A binder at this site faced a mixed chemical problem: a surface made mostly of β-strands, where arginines and a glutamate lay among small polar side chains and exposed leucine, valine and proline. Covering the nonpolar parts of such a surface also takes water away from the charged groups beside them, which then need new partners. The target was a thiol:disulfide interchange protein DsbD N-terminal domain-containing protein from Myxococcales, and the binder was a nanobody.

Target sequence: MLAPAAAAHALAVLLAAQQLGLGFDGRVQVTSPSPLPVGAQGELSVTILDTPAEVTTLSVRLRSTQVVLPENRLSARDVVDPQASQPRVRARFQAPKVPGRYEVQGLVEYVTCDAERCRPRRSQVVWVVEATAAVGTP

Starting nanobody: QVQLQESGGGLVQAGGSLRLSCAASGSVVSISTLTWYRQAPGKQREWVATMVPAGDIAYASSVEGRFTLSRDNAKNTVYLQMNSLKPEDTAVYYCNLSLDFDEYWGQGTQVTVSS

Computed backbone of the complex, before any changes:
Amino acid sequence: MLAPAAAAHALAVLLAAQQLGLGFDGRVQVTSPSPLPVGAQGELSVTILDTPAEVTTLSVRLRSTQVVLPENRLSARDVVDPQASQPRVRARFQAPKVPGRYEVQGLVEYVTCDAERCRPRRSQVVWVVEATAAVGTP
Amino acid sequence: QVQLQESGGGLVQAGGSLRLSCAASGSVVSISTLTWYRQAPGKQREWVATMVPAGDIAYASSVEGRFTLSRDNAKNTVYLQMNSLKPEDTAVYYCNLSLDFDEYWGQGTQVTVSS
Repeated sequence: MLAPAAAAHALAVLLAAQQLGLGFDGRVQVTSPSPLPVGAQGELSVTILDTPAEVTTLSVRLRSTQVVLPENRLSARDVVDPQASQPRVRARFQAPKVPGRYEVQGLVEYVTCDAERCRPRRSQVVWVVEATAAVGTP
Repeated sequence: QVQLQESGGGLVQAGGSLRLSCAASGSVVSISTLTWYRQAPGKQREWVATMVPAGDIAYASSVEGRFTLSRDNAKNTVYLQMNSLKPEDTAVYYCNLSLDFDEYWGQGTQVTVSS
């Protein structure tokens, strides 16, 4: 029988990996936003840990059943610093109006090249959005 | 559910040209990521070219300058114009369409370039 401390440590490590949002291939990194009040606006981001040779073909698609996504299709024009070797794309969202934990799914597509060839990559990721009840004031 | 139908393959002499077409069922080409792959006998599938929904295009270095990827959104069709063909371009060419979180593949069309 596993000790309670070991089980809690394993769960914390799993949750941290999910918050980093490593895709199945480990090539992109997301950080889930800090908890925010219901209905509040926030920001998601993803960083491509590869160095894309063809940043112009960068595409990010977002999907959620309950998190409001005003922009759910993003491209190279949404890169925060186009000169960075690891591009970062940001997207706005609005938290649901009911407290809880919610997911945003992402598909990150880009092309990377090494000395021999270029390859397209498709990295699936998940952000966790935690909506909290408003505290103190309306 | 999207179905893809490739056409335009065949036998061509080195230095020649072919245009491959990939017709999609439904009005999805303008909102999808469109990719061509190829696979020569005994080899791993190789990426050829990709167009994202915004219209930006990237090519494998082995085909850049010789191949042109395009689309016709009204006809729901993707094209690969292949010029200056070489024997090493011989392969089965596959059309791939990534719509939202799903991928769709065509059956492939054979391109054979003789020297």

All structures and binding effects described here were computed, and none was measured. Nanobody residues are numbered sequentially along the chain. Each round mutated the template, meaning the best design so far, and was judged against it.

Round 1, I31F/S98G, was predicted to diminish binding sharply. The binder's Ile31 in CDR1 had rested against target Arg73 and made backbone hydrogen bonds to Arg61 and Arg73, while Ser98 in CDR3 had hydrogen-bonded to target Glu109 and Arg122. The variant could not be placed reliably. Losing the serine hydroxyl was a plausible cause, though the mutations were not separated.

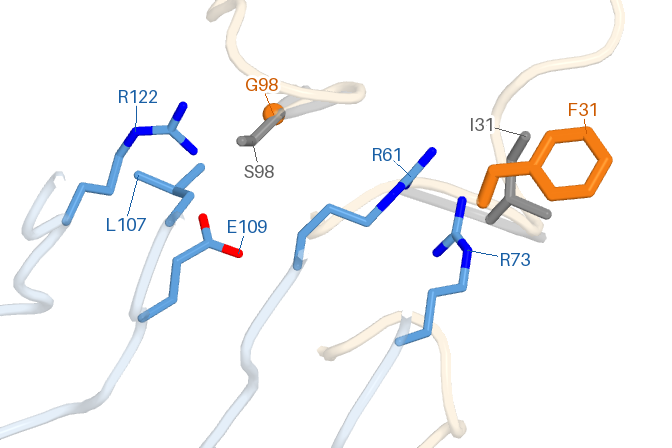
I31F/S98G near target Arg61, Arg73, Glu109 and Arg122, with old side chains in gray, new ones in orange and target residues in blue. Only one of the repeated predictions is pictured each time, with dashes for its possible hydrogen bonds; the discussion ignores those that don't recur across predictions.

With P53G/D100A in round 2, predicted affinity was much lower. The binder's Pro53 had made no consistent contact, and its Asp100 had only grazed target Arg61, Arg73 and Leu107. No dependable complex emerged, which those contacts hardly explained. A more flexible CDR2, or less negative charge near the arginines, may have contributed.

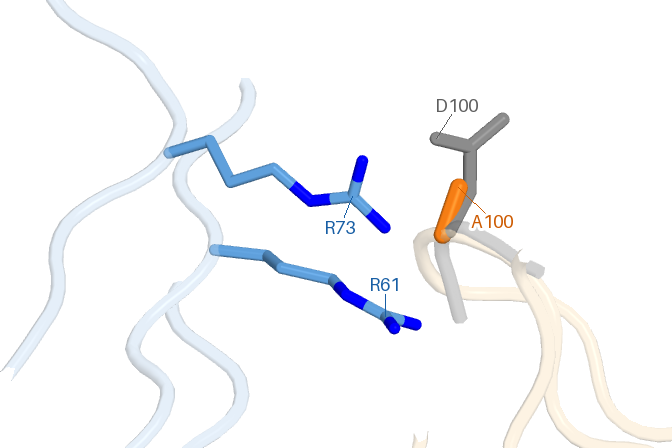
D100A beside target Arg61 and Arg73.

Round 3 brought S98E/E103N and a steep fall in predicted affinity. The binder's Glu103 had formed a salt bridge with target Arg122. The variant docked differently, with its Asn103 hydrogen-bonded to target Asn72 and its Glu98 brushing target Leu62, Arg63 and Asn72. In the original orientation, Glu98 would probably have been repelled by target Glu109.

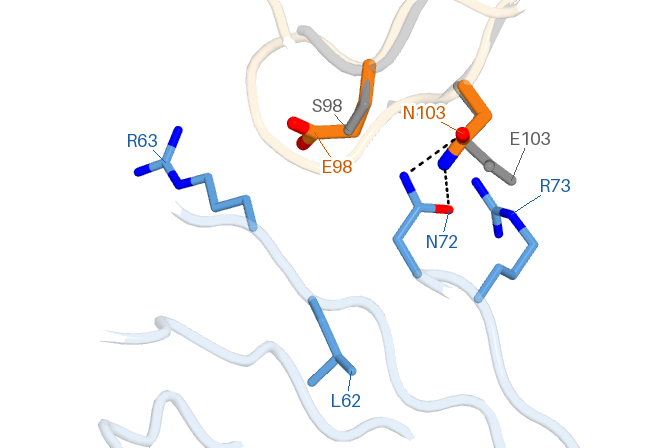
S98E/E103N with target Leu62, Arg63, Asn72 and Arg73, the old binder overlaid on the new pose.

D56L/I57T, in round 4, was also predicted to diminish binding greatly. In CDR2, Asp56 had packed against target Thr56, whereas Leu56 only skimmed that residue and target Ala76. The binder's new Thr57 gained a backbone hydrogen bond to target Thr56. However, packing on target Glu109 and Pro120 was reduced and the salt bridge to Arg122 disappeared, suggesting a disturbance well beyond the mutated loop.

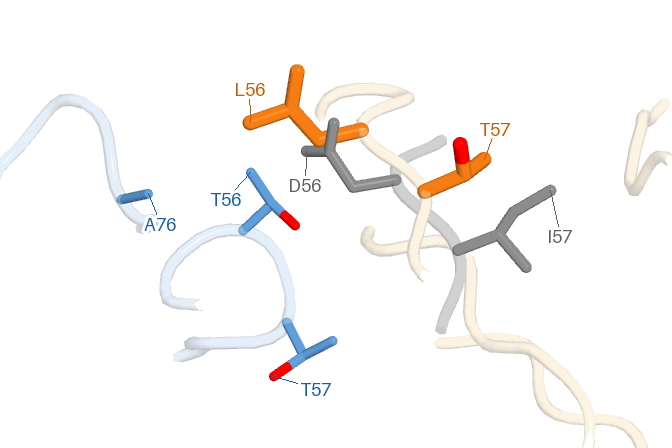
D56L/I57T next to target Thr56, Thr57 and Ala76.

In round 5, I31L/L99W was predicted to boost binding, and it became the template. The binder's Leu31 still lay against target Arg73, without the earlier backbone hydrogen bonds, and its Trp99 had no persistent target contact, just like the leucine before it. Nearby, the binder's Phe101 added packing against target Arg61. The loops may have settled more favorably, but neither mutation could be credited alone.

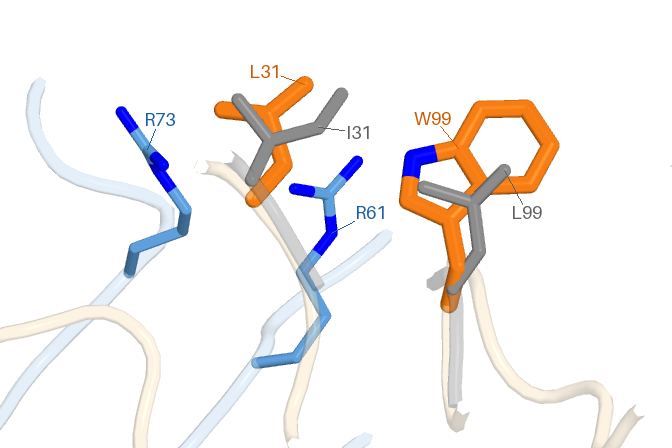
I31L/L99W with target Arg61 and Arg73.

E103L in round 6 left predicted affinity about the same and was not kept. The binder's Leu103 still packed against target Arg122 but could not form the salt bridge, while its Phe101 gained a backbone hydrogen bond to that arginine. The charge pair therefore seemed dispensable when the packing survived.

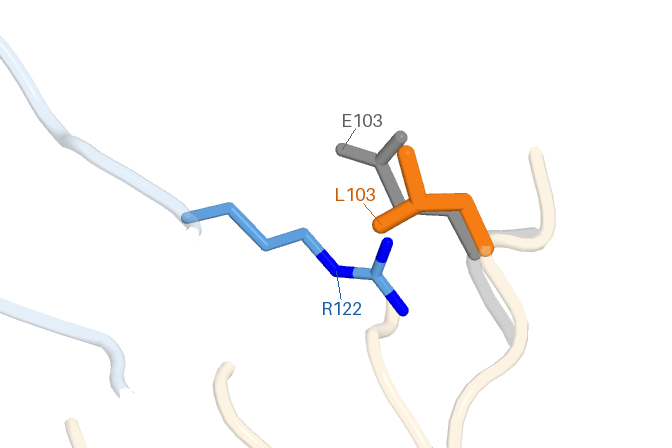
E103L beside target Arg122.

Round 7 combined S98E/D100E, and predicted affinity dropped a long way. In this template the binder's Asp100 formed salt bridges with target Arg61 and Arg63, and its Ser98 still bonded to target Glu109 and Arg122. The variant had no trustworthy placement. Because D100E preserved the charge, a new acid facing target Glu109 was the likelier problem, as in round 3, although S98E was never tested alone.

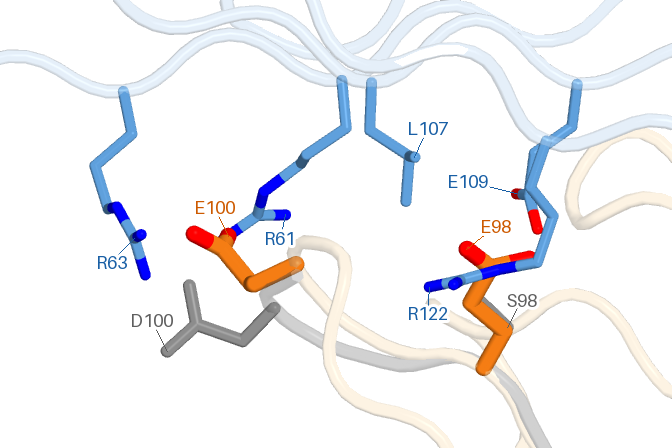
S98E/D100E laid onto the earlier design's pose, with target Arg61, Arg63, Glu109 and Arg122.

For S30A/L31F in round 8, predicted binding was essentially unchanged, so the template stayed. Binder position 30 had no lasting contact as serine or alanine. At position 31, leucine's packing on target Arg73 gave way to a backbone hydrogen bond from phenylalanine. This tolerance pointed toward S98G as the trouble in round 1, albeit on a different template.

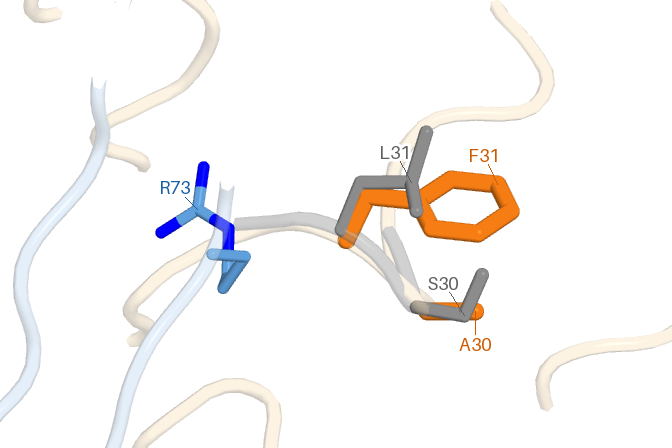
S30A/L31F near target Arg73.

Round 9, F101L/D102Y, gave a much lower predicted affinity. The binder's Phe101 had spread across target Arg61, Leu62, Arg63, Gln105, Gly106 and Leu107, of which leucine reached only Arg63, Gln105 and Gly106. Binder position 102 stayed peripheral, and its neighbor Asp100 exchanged the salt bridge to target Arg61 for a backbone hydrogen bond. A flat ring probably covered these strands better than a smaller, branched side chain could.

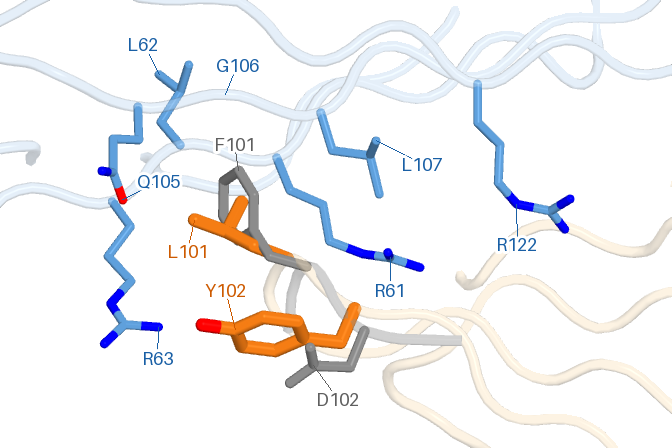
F101L/D102Y with target Arg61 to Arg63, Gln105 to Leu107, and Arg122.

Predicted affinity was higher with P53N/A58S in round 10, and both mutations entered the template. The binder's Ala58 had scarcely reached the target, but Ser58 hydrogen-bonded to target Thr56 and Thr57 and packed against Val111. A small hydroxyl seemed well matched to those threonines. The binder's Asn53 made only glancing contacts. Elsewhere in CDR2, Thr50 met target Val111 and Val52 met target Leu58, while Asp56 lost its packing on target Thr56.

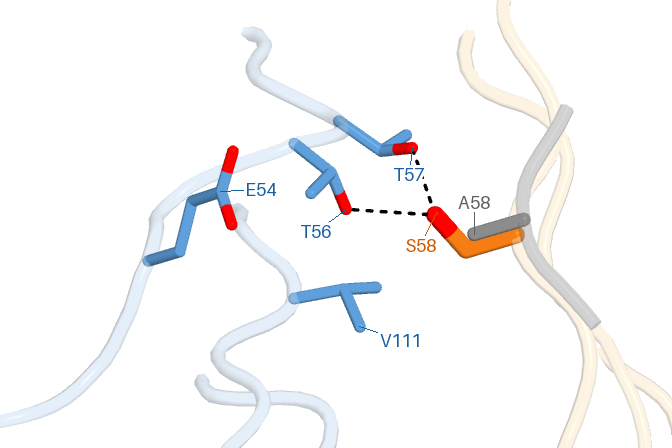
A58S among target Glu54, Thr56, Thr57 and Val111.

Round 11 introduced L31I/S32G, which was predicted to diminish binding severely. In the current template, the binder's Leu31 made backbone hydrogen bonds to target Arg61 and Arg73. Isoleucine lost the Arg73 bond but kept the packing, and binder position 32 remained marginal. CDR2 also lost packing on target Leu58, Ser59 and Val111. Since isoleucine had been accommodated in the starting design, loosening of CDR1 by glycine was a reasonable suspicion.

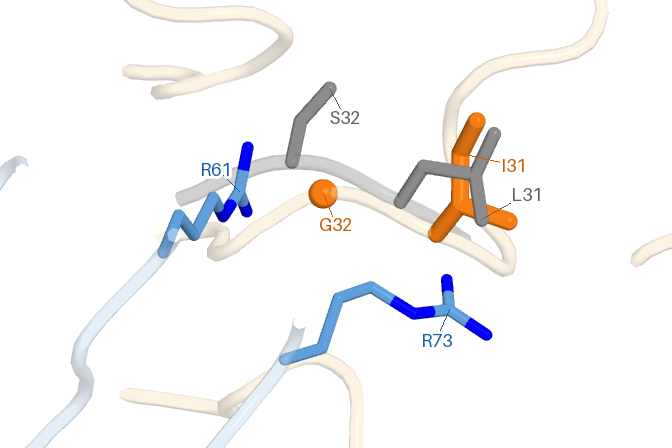
L31I/S32G beside target Arg61 and Arg73.

T50W/A54L lowered predicted affinity in round 12. Where the binder's Thr50 had touched target Val111, tryptophan extended over Thr57, Glu109, Tyr110, Val111 and Pro120, and the binder's Leu54 reached target Arg73. Despite these and other gains, the hydrogen bonds from binder Leu31 to target Arg73 and binder Ser58 to target Thr57 were lost. The added bulk apparently displaced interactions worth more than those it created.

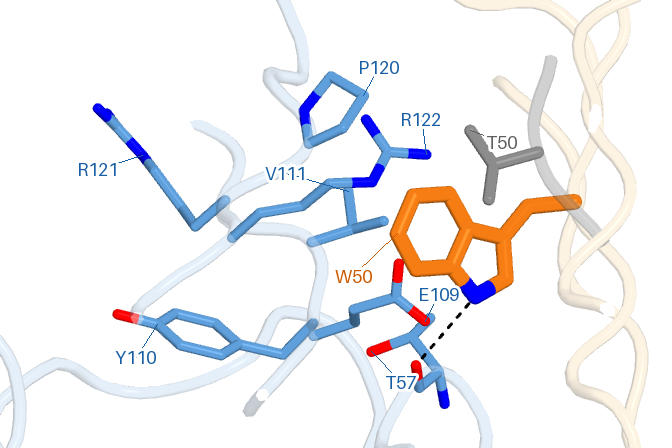
T50W with target Thr57, Glu109, Tyr110, Val111 and Pro120.

In round 13, S32W/T33N sent predicted affinity far below the template's. The binder's Thr33 had both hydrogen-bonded to and packed against target Glu109, while its Ser32 lay at the fringe of target Arg61. No convincing bound arrangement was found. Crowding by tryptophan or disruption of the threonine contact could each have been responsible.

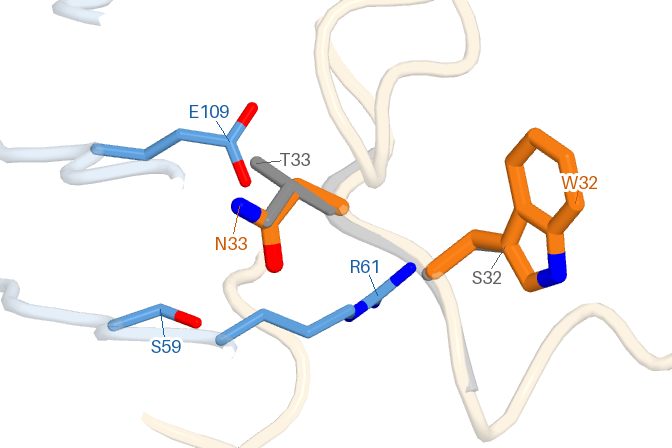
S32W/T33N laid onto the earlier design's pose, with target Ser59, Arg61 and Glu109.

Round 14, D56N/D102Q, was likewise predicted to diminish binding heavily. The binder's Asp56 had only lightly touched target Thr57 and Ala76, as had its Asp102 with target Arg122, yet the variant had no reliable docking. The contacts did not explain this. Both mutations removed negative charge, which may have weakened longer-range attraction to the arginine-rich surface.

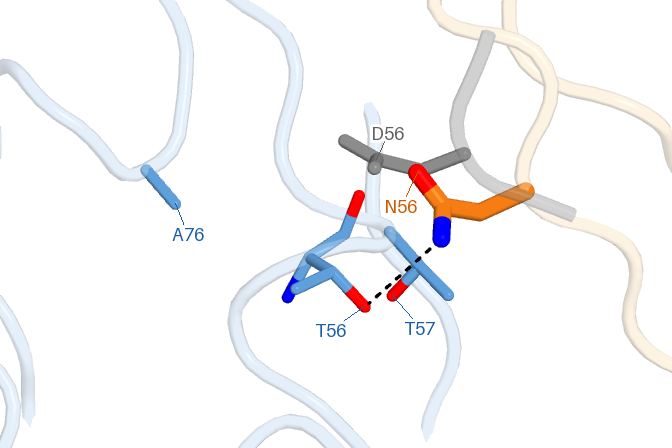
D56N near target Thr56, Thr57 and Ala76.

T33Q stood alone in round 15, and predicted affinity was far lower. The nanobody adopted another orientation, in which its Gln33 packed against target Leu69 and hydrogen-bonded to that residue's backbone instead of engaging target Glu109. Glutamine can also donate hydrogen bonds, so threonine's short, branched shape probably mattered along with its polarity.

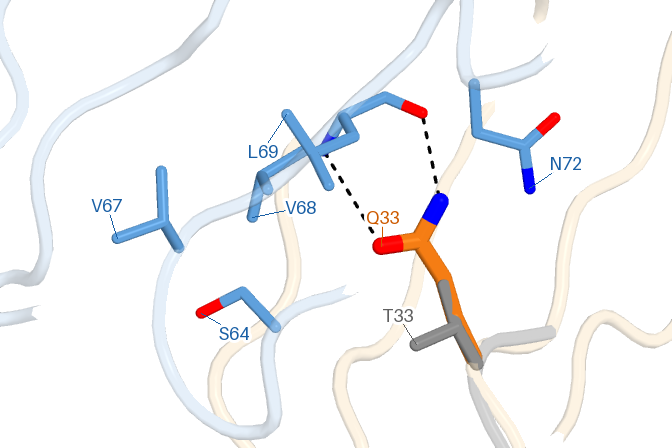
T33Q with target Ser64, Val67, Val68, Leu69 and Asn72, the old binder overlaid on the new pose.

Round 16 paired L31E/T50R, with a large loss of predicted affinity. The binder's Glu31 formed a salt bridge with target Arg73, and its Arg50 engaged target Thr57 through packing and a bond to the backbone, where threonine had rested on target Val111. Meanwhile binder Thr33 left target Glu109 for Ser59, and binder Trp47 came off target Pro120. The new polar contacts apparently could not repay that rearrangement.

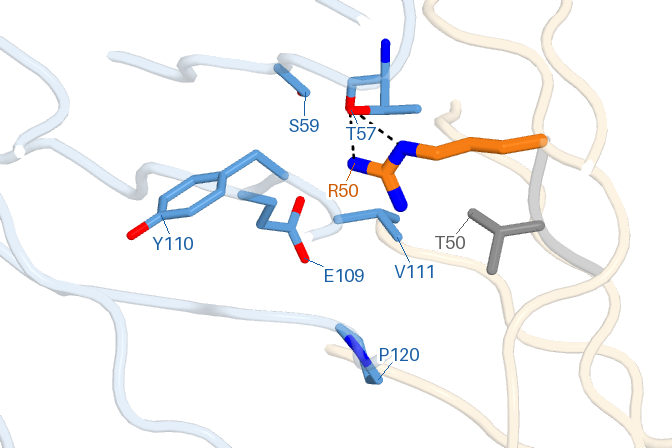
T50R with target Thr57, Ser59, Glu109, Val111 and Pro120.

N53P in round 17 was predicted to boost binding and was carried into the template. The binder's Asn53 had brushed target Ser59 and Arg73, and the restored proline brushed only Ser59, while binder Asp56 regained its packing on target Thr56. Proline restricts the backbone, so it may have helped by holding CDR2 in shape. The result also implied that the gain in round 10 had come from A58S.

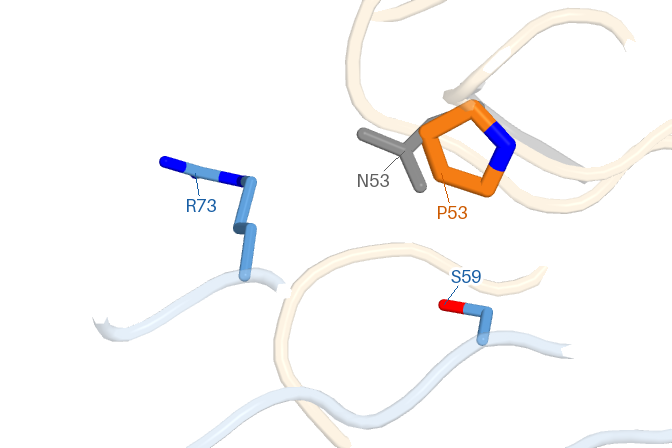
N53P beside target Ser59 and Arg73.

With T33K/F101Y in round 18, predicted affinity fell greatly. The binder's Tyr101 covered much the same patch as phenylalanine and hydrogen-bonded to the backbone of target Gly106. The overall pose changed, however, and the binder's Lys33 contacted target Leu69 and Asn72 rather than pairing with Glu109. The resemblance to round 15 made T33K the likelier cause and left the value of tyrosine unresolved.

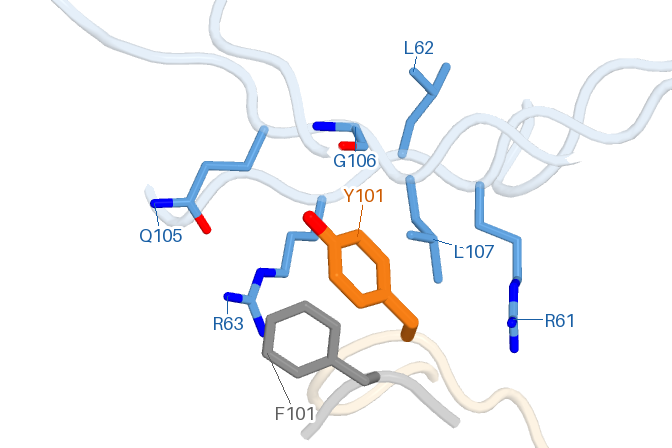
F101Y with target Arg61 to Arg63 and Gln105 to Leu107, the old binder overlaid on the new pose.

The best design overall came from round 17 and differed from the start by I31L/A58S/L99W. Its predicted affinity was far higher than the starting nanobody's, and its interface was modelled with confidence.

Final nanobody: QVQLQESGGGLVQAGGSLRLSCAASGSVVSLSTLTWYRQAPGKQREWVATMVPAGDISYASSVEGRFTLSRDNAKNTVYLQMNSLKPEDTAVYYCNLSWDFDEYWGQGTQVTVSS

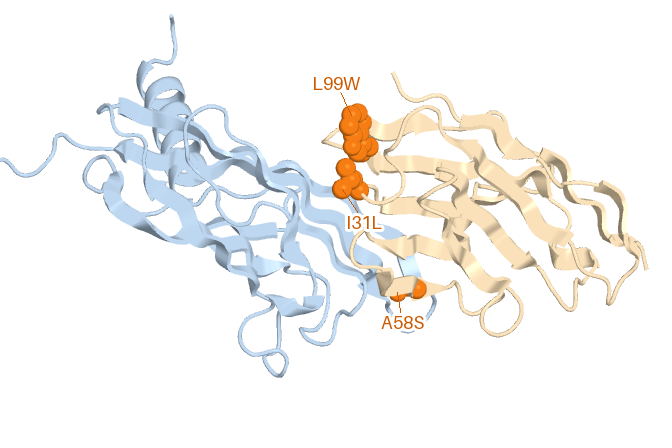
The final complex, with the target in pale blue, the binder in pale orange and side chains that differ from the start as orange spheres.

Taken together, the predictions favored short hydroxyl side chains facing the target's polar groups: binder Thr33 at target Glu109, binder Ser98 at target Glu109 and Arg122, and binder Ser58 at target Thr57. In CDR3 they favored an aromatic ring at 101, lying across target Arg61, Arg63 and Gln105 to Leu107, beside an aspartate at 100 that paired with those arginines. The binder's Tyr37, Trp47 and Thr50 covered the nonpolar patch formed by target Val111, Cys118 and Pro120. Its Val52 lay along target Thr57 to Ser59, its Leu31 rested on target Arg73, and its Asp56 formed a salt bridge with target Arg77. Proline was preferred at binder position 53 despite making little contact, while positions 30, 31 and 103 allowed some variation.

The changes to avoid in the binder, on these predictions, were longer side chains at 33, glycine or glutamate at 98, bulk at 50, leucine at 101, glycine at 32 or 53, and removal of the acids at 56, 100 and 102. Apart from T33Q, those warnings came from paired mutations and were correspondingly less certain. Extra contacts were generally a poor trade when they displaced the existing hydrogen bonds around target Glu109 and Thr57.